Interviewer: The target is a YCII-related domain-containing protein from Actinomycetota.

Target sequence: MKYAMLIYGDDSQWVDLPGEEKVKLRAEEMPRWVALFEELQKADPDVSGHELDGRTTAKVVRVRDGERIVTDGPFAETKEVVGGVFLADLPDLDEAIRLASQIPVAEMGSIEIRPVVQ

Starting binder: SDLEEIAELVAKFYPMARLGGKRFGKDFVENLPPEAREEAKRLLREKLKESPLIREVLDDAVASGDPNVVESFIYAALAAIGYFLYKKAQQ

Co-folded model of the target and the binder:
Amino acid sequence: MKYAMLIYGDDSQWVDLPGEEKVKLRAEEMPRWVALFEELQKADPDVSGHELDGRTTAKVVRVRDGERIVTDGPFAETKEVVGGVFLADLPDLDEAIRLASQIPVAEMGSIEIRPVVQ
Amino acid sequence: SDLEEIAELVAKFYPMARLGGKRFGKDFVENLPPEAREEAKRLLREKLKESPLIREVLDDAVASGDPNVVESFIYAALAAIGYFLYKKAQQ
Repeated sequence: MKYAMLIYGDDSQWVDLPGEEKVKLRAEEMPRWVALFEELQKADPDVSGHELDGRTTAKVVRVRDGERIVTDGPFAETKEVVGGVFLADLPDLDEAIRLASQIPVAEMGSIEIRPVVQ
Repeated sequence: SDLEEIAELVAKFYPMARLGGKRFGKDFVENLPPEAREEAKRLLREKLKESPLIREVLDDAVASGDPNVVESFIYAALAAIGYFLYKKAQQ
């Protein structure tokens, strides 16, 4: 069954860190990301993944009474915004939860897992 | 050897850079100290001459016909070398 894994995080503290600290944190995460991507590709060779740009690039579009309304940023005043997505065909929800728990962002943010219809 | 370890890291980082975005490619490389970035570039040029594995991954990226895929390879390779240098310095 195909699942969407929506990665929600708050990187406001990350952007202000010194470059040396950024390198340290990323290097500590790299073996975990490598292991995760190897598992995702073994489960679904056609797995897709995309990192989204920061919250300040977001636009919200609505149409009301035939009029287009465009506003900046994520809709709500939230600490966590979607920053990435994986789409993967996995055996079941338990496997999706197991893999999502290995995403490093899950320790400080959230991973929302939703089955894709059909 | 260092050369073999680097080549293996490049092969592992390339899919990660393609799927995970700039977090582990471009951003990692750009935050390295300048001297580490230049050393990574030097090693990449040297490794392309000496490693069939690195050449295979580069050839795959070139065969895609998409310059963004080739750019992803370059950043993944630099990130892999930078990671190797970082881990070595931690010992």

Designer: Every structure and every effect on binding here is a computer prediction, with nothing measured.

Interviewer: The first step is F13W, in the binder's first helix, where F13 rests against the target's M30 and V34. What does a larger ring do?

Designer: The design ranks worse, so the starting binder remains the incumbent, our best so far. W13 keeps both partners and reaches the target's W33. Elsewhere, binder D27 gains a salt bridge to target R26, while binder L19 loses target S48. The bulkier indole may shift how the helices sit, so touching more need not mean fitting better.

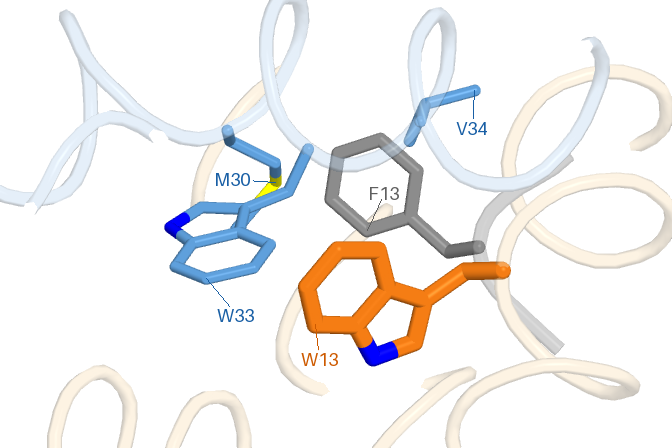
F13W beside target M30, W33 and V34, with the old side chain in gray, the new one in orange and target residues in blue, as in all the close-ups. Throughout, dashed lines are the polar contacts of just the one model drawn; only those that persist from model to model count as bonds in the text.

Interviewer: R23E reverses a charge in the binder's second helix. The arginine has a hydrogen bond, involving backbone, with the target's E51. How does glutamate fare?

Designer: It ranks worse and is dropped. E23 finds no lasting contact, and neighbouring F24 loses the target's R26, although the D27 salt bridge appears again. Target E51 and nearby D53 are both acidic, so they probably repel another carboxylate.

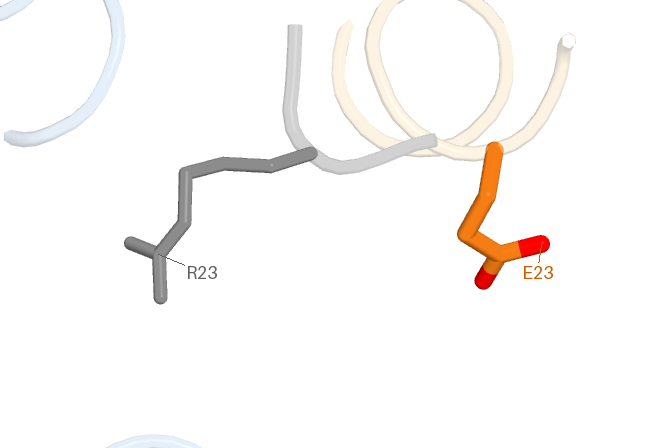
R23E, with the old binder overlaid on the new pose and no target residue near enough to draw.

Interviewer: In the binder's fifth helix, Y86 lies against target V23 and A27. What happens with Y86L?

Designer: That ranks worse than the incumbent, which stays. L86 only grazes V23, while binder N31 and L32 lose target K22 and V23, respectively. Leucine is hydrophobic, but it seems to lack the reach and broad face needed to cover these small side chains.

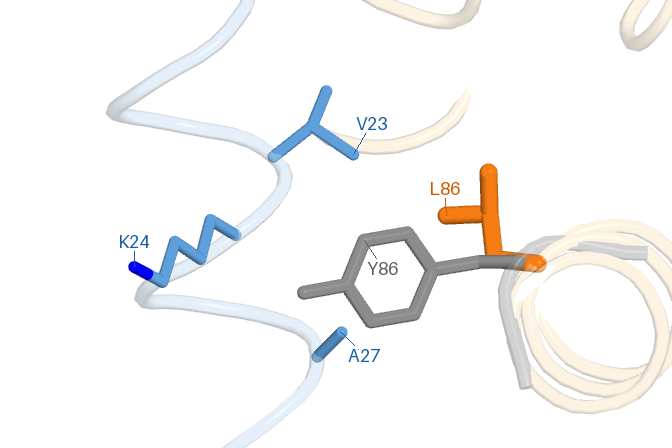
Y86L with target V23, K24 and A27.

Interviewer: Back in the first helix, binder P15 just brushes the target's Q41. What about P15V?

Designer: The design ranks better and becomes the incumbent. V15 hardly touches Q41 either, but its surroundings change. Binder L19 trades packing on target V47 and S48 for a backbone hydrogen bond with G49. Binder F24 exchanges target R26 for V34, and binder D27 meets target W14. Replacing proline restores a backbone NH, which might let the helix settle differently, but the direct contact does not explain the gain.

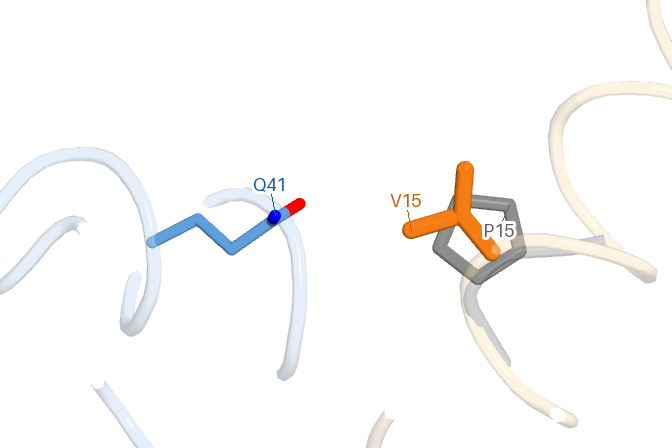
P15V near target Q41.

Interviewer: Next door, binder M16 sits against the target's W33, V34 and F37. How does M16K compare?

Designer: It ranks far worse and is discarded. K16 still lies on W33 and F37 but loses V34. Both side chains are long and flexible, yet lysine ends in a charge. Taking that charge out of water to cover a hydrophobic patch is probably costly.

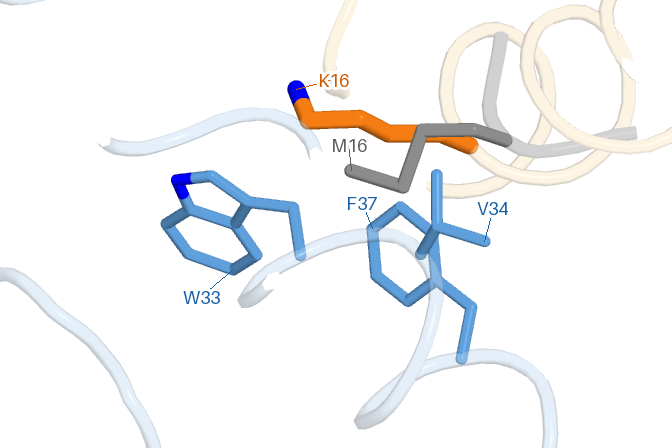
M16K among target W33, V34 and F37.

Interviewer: F13L returns to the binder phenylalanine that touches target M30 and V34. What does a smaller side chain do?

Designer: The ranking is about the same, so the incumbent keeps F13. L13 holds only M30. Binder R23 now packs against target E51, and binder F24 picks up target R26 and E29 while leaving V34. Binder D27 also leaves target W14. This site seems to accept less bulk more readily than extra bulk.

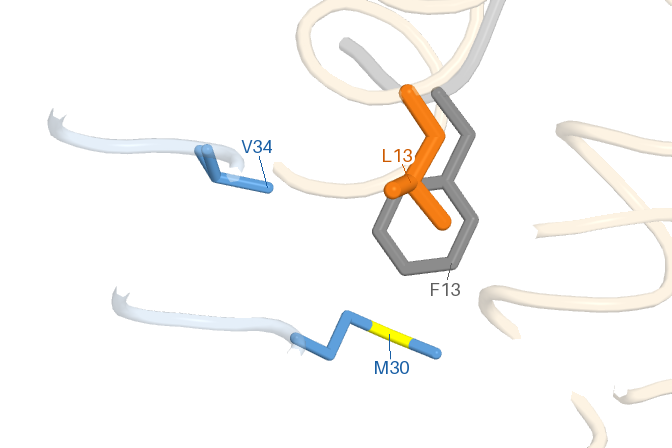
F13L with target M30 and V34.

Interviewer: G25, in the binder's second helix, makes only glancing contact with the target's M30. And G25L?

Designer: This ranks better, so L25 joins V15 in the incumbent. The leucine packs against M30. Binder V15 settles onto target Q41, and binder L19 returns to target V47 and S48, while the G49, V34 and W14 contacts that came with P15V disappear. Leucine offers hydrophobic surface and favors a helix more than glycine does, and either could help.

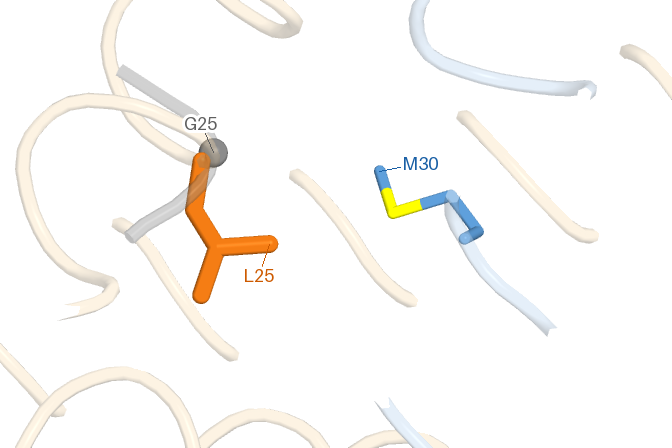
G25L beside target M30.

Interviewer: The next step combines V15S and D27E. In the incumbent, binder V15 rests on target Q41, and binder D27 forms a salt bridge with target R26. What is the result?

Designer: The pair ranks about level with the incumbent, and neither is kept. S15 scarcely reaches Q41, while E27 preserves the salt bridge. Either acid appears able to serve R26, and the Q41 packing may matter little, though opposing effects could be cancelling.

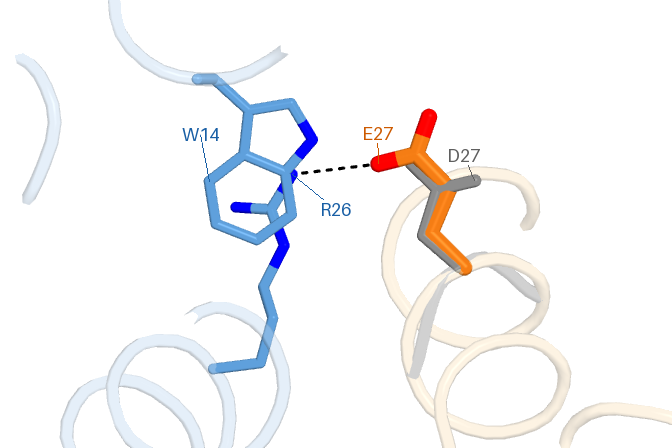
D27E with target W14 and R26.

Interviewer: Binder K12, in the first helix, touches target V34 and E38 and makes a salt bridge with the latter. What does K12H bring?

Designer: No real change in rank, so lysine stays. H12 touches the same residues and replaces the salt bridge with a hydrogen bond to E38. A polar partner may be enough for that glutamate. Binder L25 also loses target M30, suggesting that this contact is not the whole benefit of G25L.

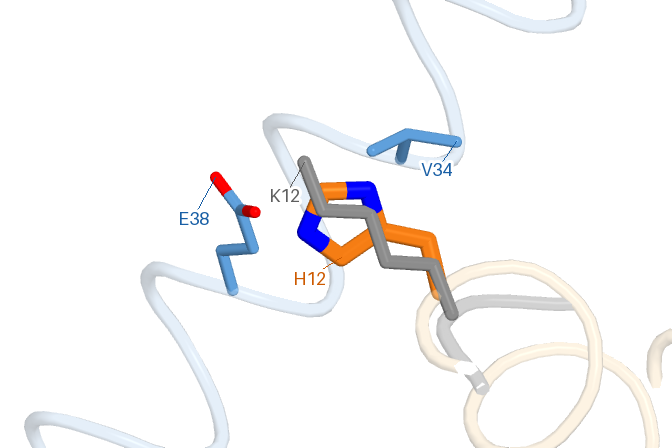
K12H beside target V34 and E38.

Interviewer: L32 sits in a binder loop, against the target's V23. How does L32D do?

Designer: Worse is how it ranks, and the incumbent stands. D32 makes only faint contact with V23, and binder M16 gaining target M30 does not compensate. A short, charged side chain is probably a poor cover for valine, which has nothing to offer a carboxylate.

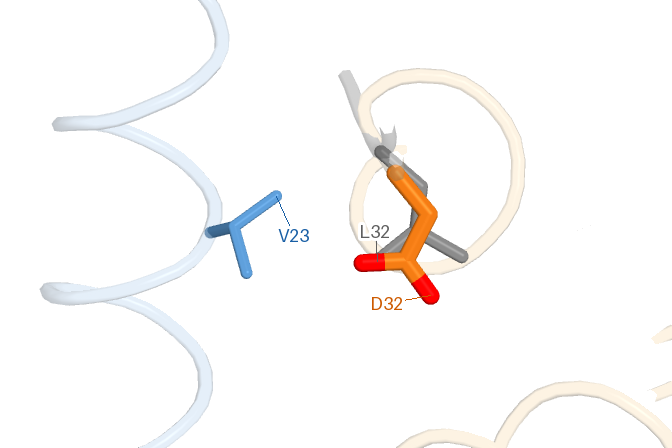
L32D near target V23.

Interviewer: Now K12L and D27E come together. Binder K12 has its packing on target V34 and E38 and its salt bridge to E38, while binder D27 pairs with target R26. Where does that land?

Designer: The design ranks far worse, and both substitutions are set aside. L12 still touches E38 but loses V34 and the salt bridge. E27 keeps R26 and adds a hydrogen bond to target W14, and binder Y83 gains target P31. Since D27E was tolerated alongside V15S, suspicion falls on K12L, though it is not tested alone. Unlike lysine or histidine, leucine would crowd E38 without giving it a polar partner.

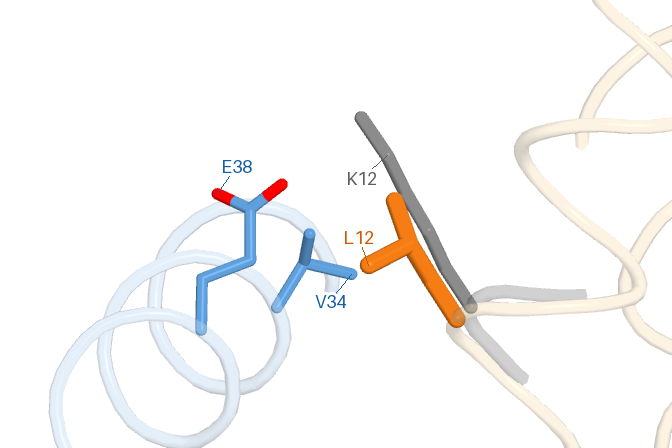
K12L with target V34 and E38.

Interviewer: Another pair is G21K, in the binder's second helix, and L85K, in its fifth. Neither original residue has a consistent contact with the target. What happens?

Designer: Together they rank better, and both enter the incumbent. K21 lies against target W33 and F37, while K85 stays clear of the target. Binder K12 loses its packing on target E38, binder G20 its backbone hydrogen bond with target G49, and binder L25 its contact with target M30.

Lysine's carbon chain can rest on aromatic rings with its charged tip in water, which may be easier at 21 than at 16. But K85 could also help by making the binder's surface more polar, so the credit cannot be divided.

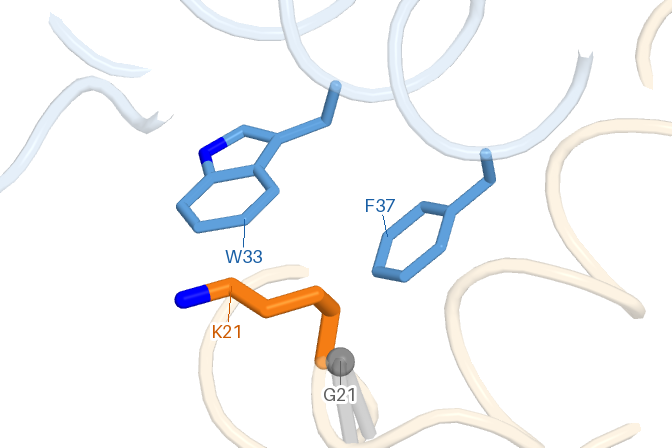
G21K beside target W33 and F37.

Interviewer: Binder F24, in the second helix, spreads across target R26, E29, M30 and W33. What about F24M?

Designer: It ranks much like the incumbent and is not adopted. M24 keeps R26 and W33 but gives up E29 and M30, while binder M16 gains target V34. A flexible hydrophobic side chain apparently does enough of the ring's job.

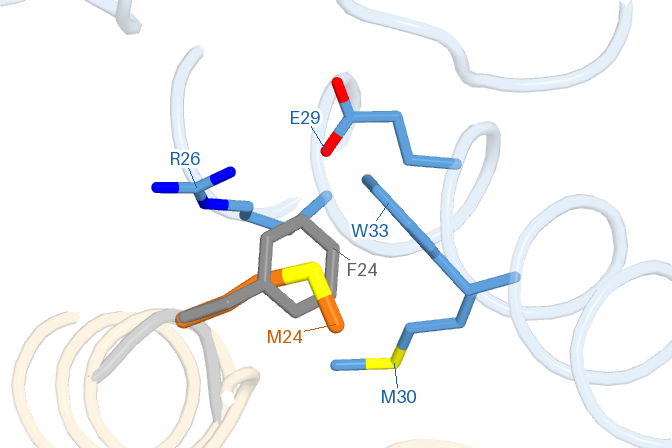
F24M with target R26, E29, M30 and W33.

Interviewer: V15P puts the original proline back, where binder V15 now leans on target Q41. How does it compare?

Designer: The two rank about equally, and valine remains. P15 also packs on Q41, as does binder L19, and binder M16 picks up target V34. Valine's earlier advantage is no longer apparent, so it may have depended on the rest of the binder. I would not infer a general rule against proline here.

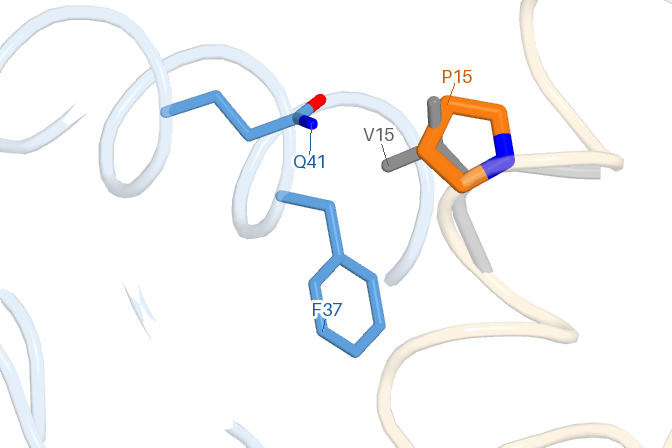
V15P near target F37 and Q41.

Interviewer: F28, in the binder's second helix, covers target V23, R26 and M30. What does F28W do?

Designer: It leaves the ranking essentially unchanged, so F28 is retained. W28 keeps those partners, adds target A27 and forms a hydrogen bond to the backbone of V23. However, binder N31 loses target G19 and K22, and binder L32 loses V23. The larger ring seems to gain contacts at its neighbours' expense.

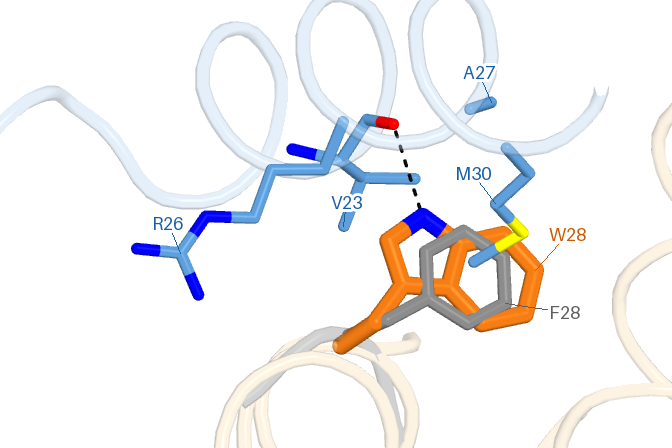
F28W among target V23, R26, A27 and M30.

Interviewer: And F13M, with binder F13 still resting on target M30 and V34?

Designer: The rank barely moves, and the incumbent holds. Like leucine, M13 touches only M30. Meanwhile binder M16 gains target V34, binder L25 regains M30, and binder K12 packs on target E38 again. The neighbours may be making up for the smaller side chain.

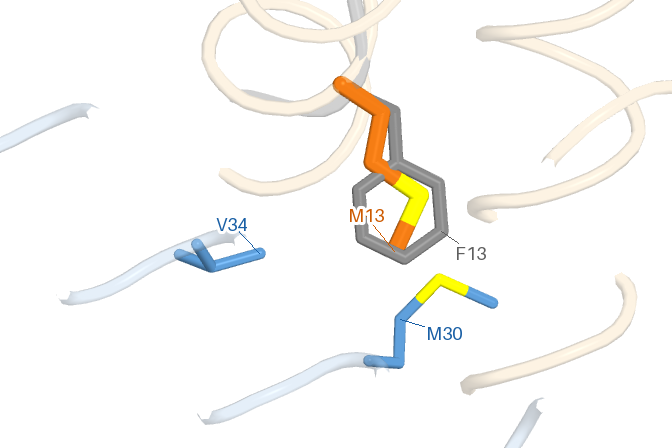
F13M with target M30 and V34.

Interviewer: Which design is best overall?

Designer: The one carrying P15V, G21K, G25L and L85K. It ranks far better than the starting binder, and its interface is predicted with confidence.

Final sequence: SDLEEIAELVAKFYVMARLGKKRFLKDFVENLPPEAREEAKRLLREKLKESPLIREVLDDAVASGDPNVVESFIYAALAAIGYFKYKKAQQ

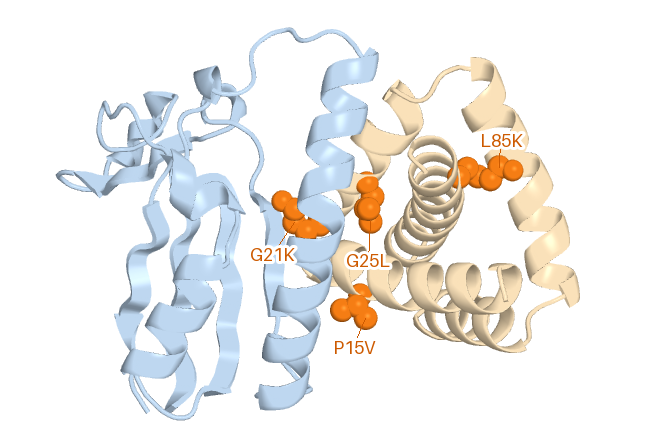
The whole final complex, with the target in pale blue, the binder in pale orange and side chains that differ from the start as orange spheres.

Interviewer: What does this target want from a binder?

Designer: The predictions favor hydrophobic cover along the target's helical surface from V23 to F37. Binder M16 and L19 cover the area around F37, while F13, F24 and F28 gather around M30. Position 13 accepts leucine or methionine, 24 accepts methionine, and 28 accepts tryptophan. Binder L32 and the aromatic Y86 cover target V23, with Y83 nearby on A27 and M30.

Around that surface, they favor complementary polar groups on the binder: lysine or histidine at 12 for target E38, arginine at 23 for salt bridges to E51 and D53, and an acid at 27 for R26. They also prefer leucine to glycine at 25, and lysines at 21 and 85 as a pair, while position 15 looks permissive.

The binder changes they disfavor are lysine at 16, aspartate at 32, glutamate at 23, tryptophan at 13, leucine at 86 and, probably, leucine at 12.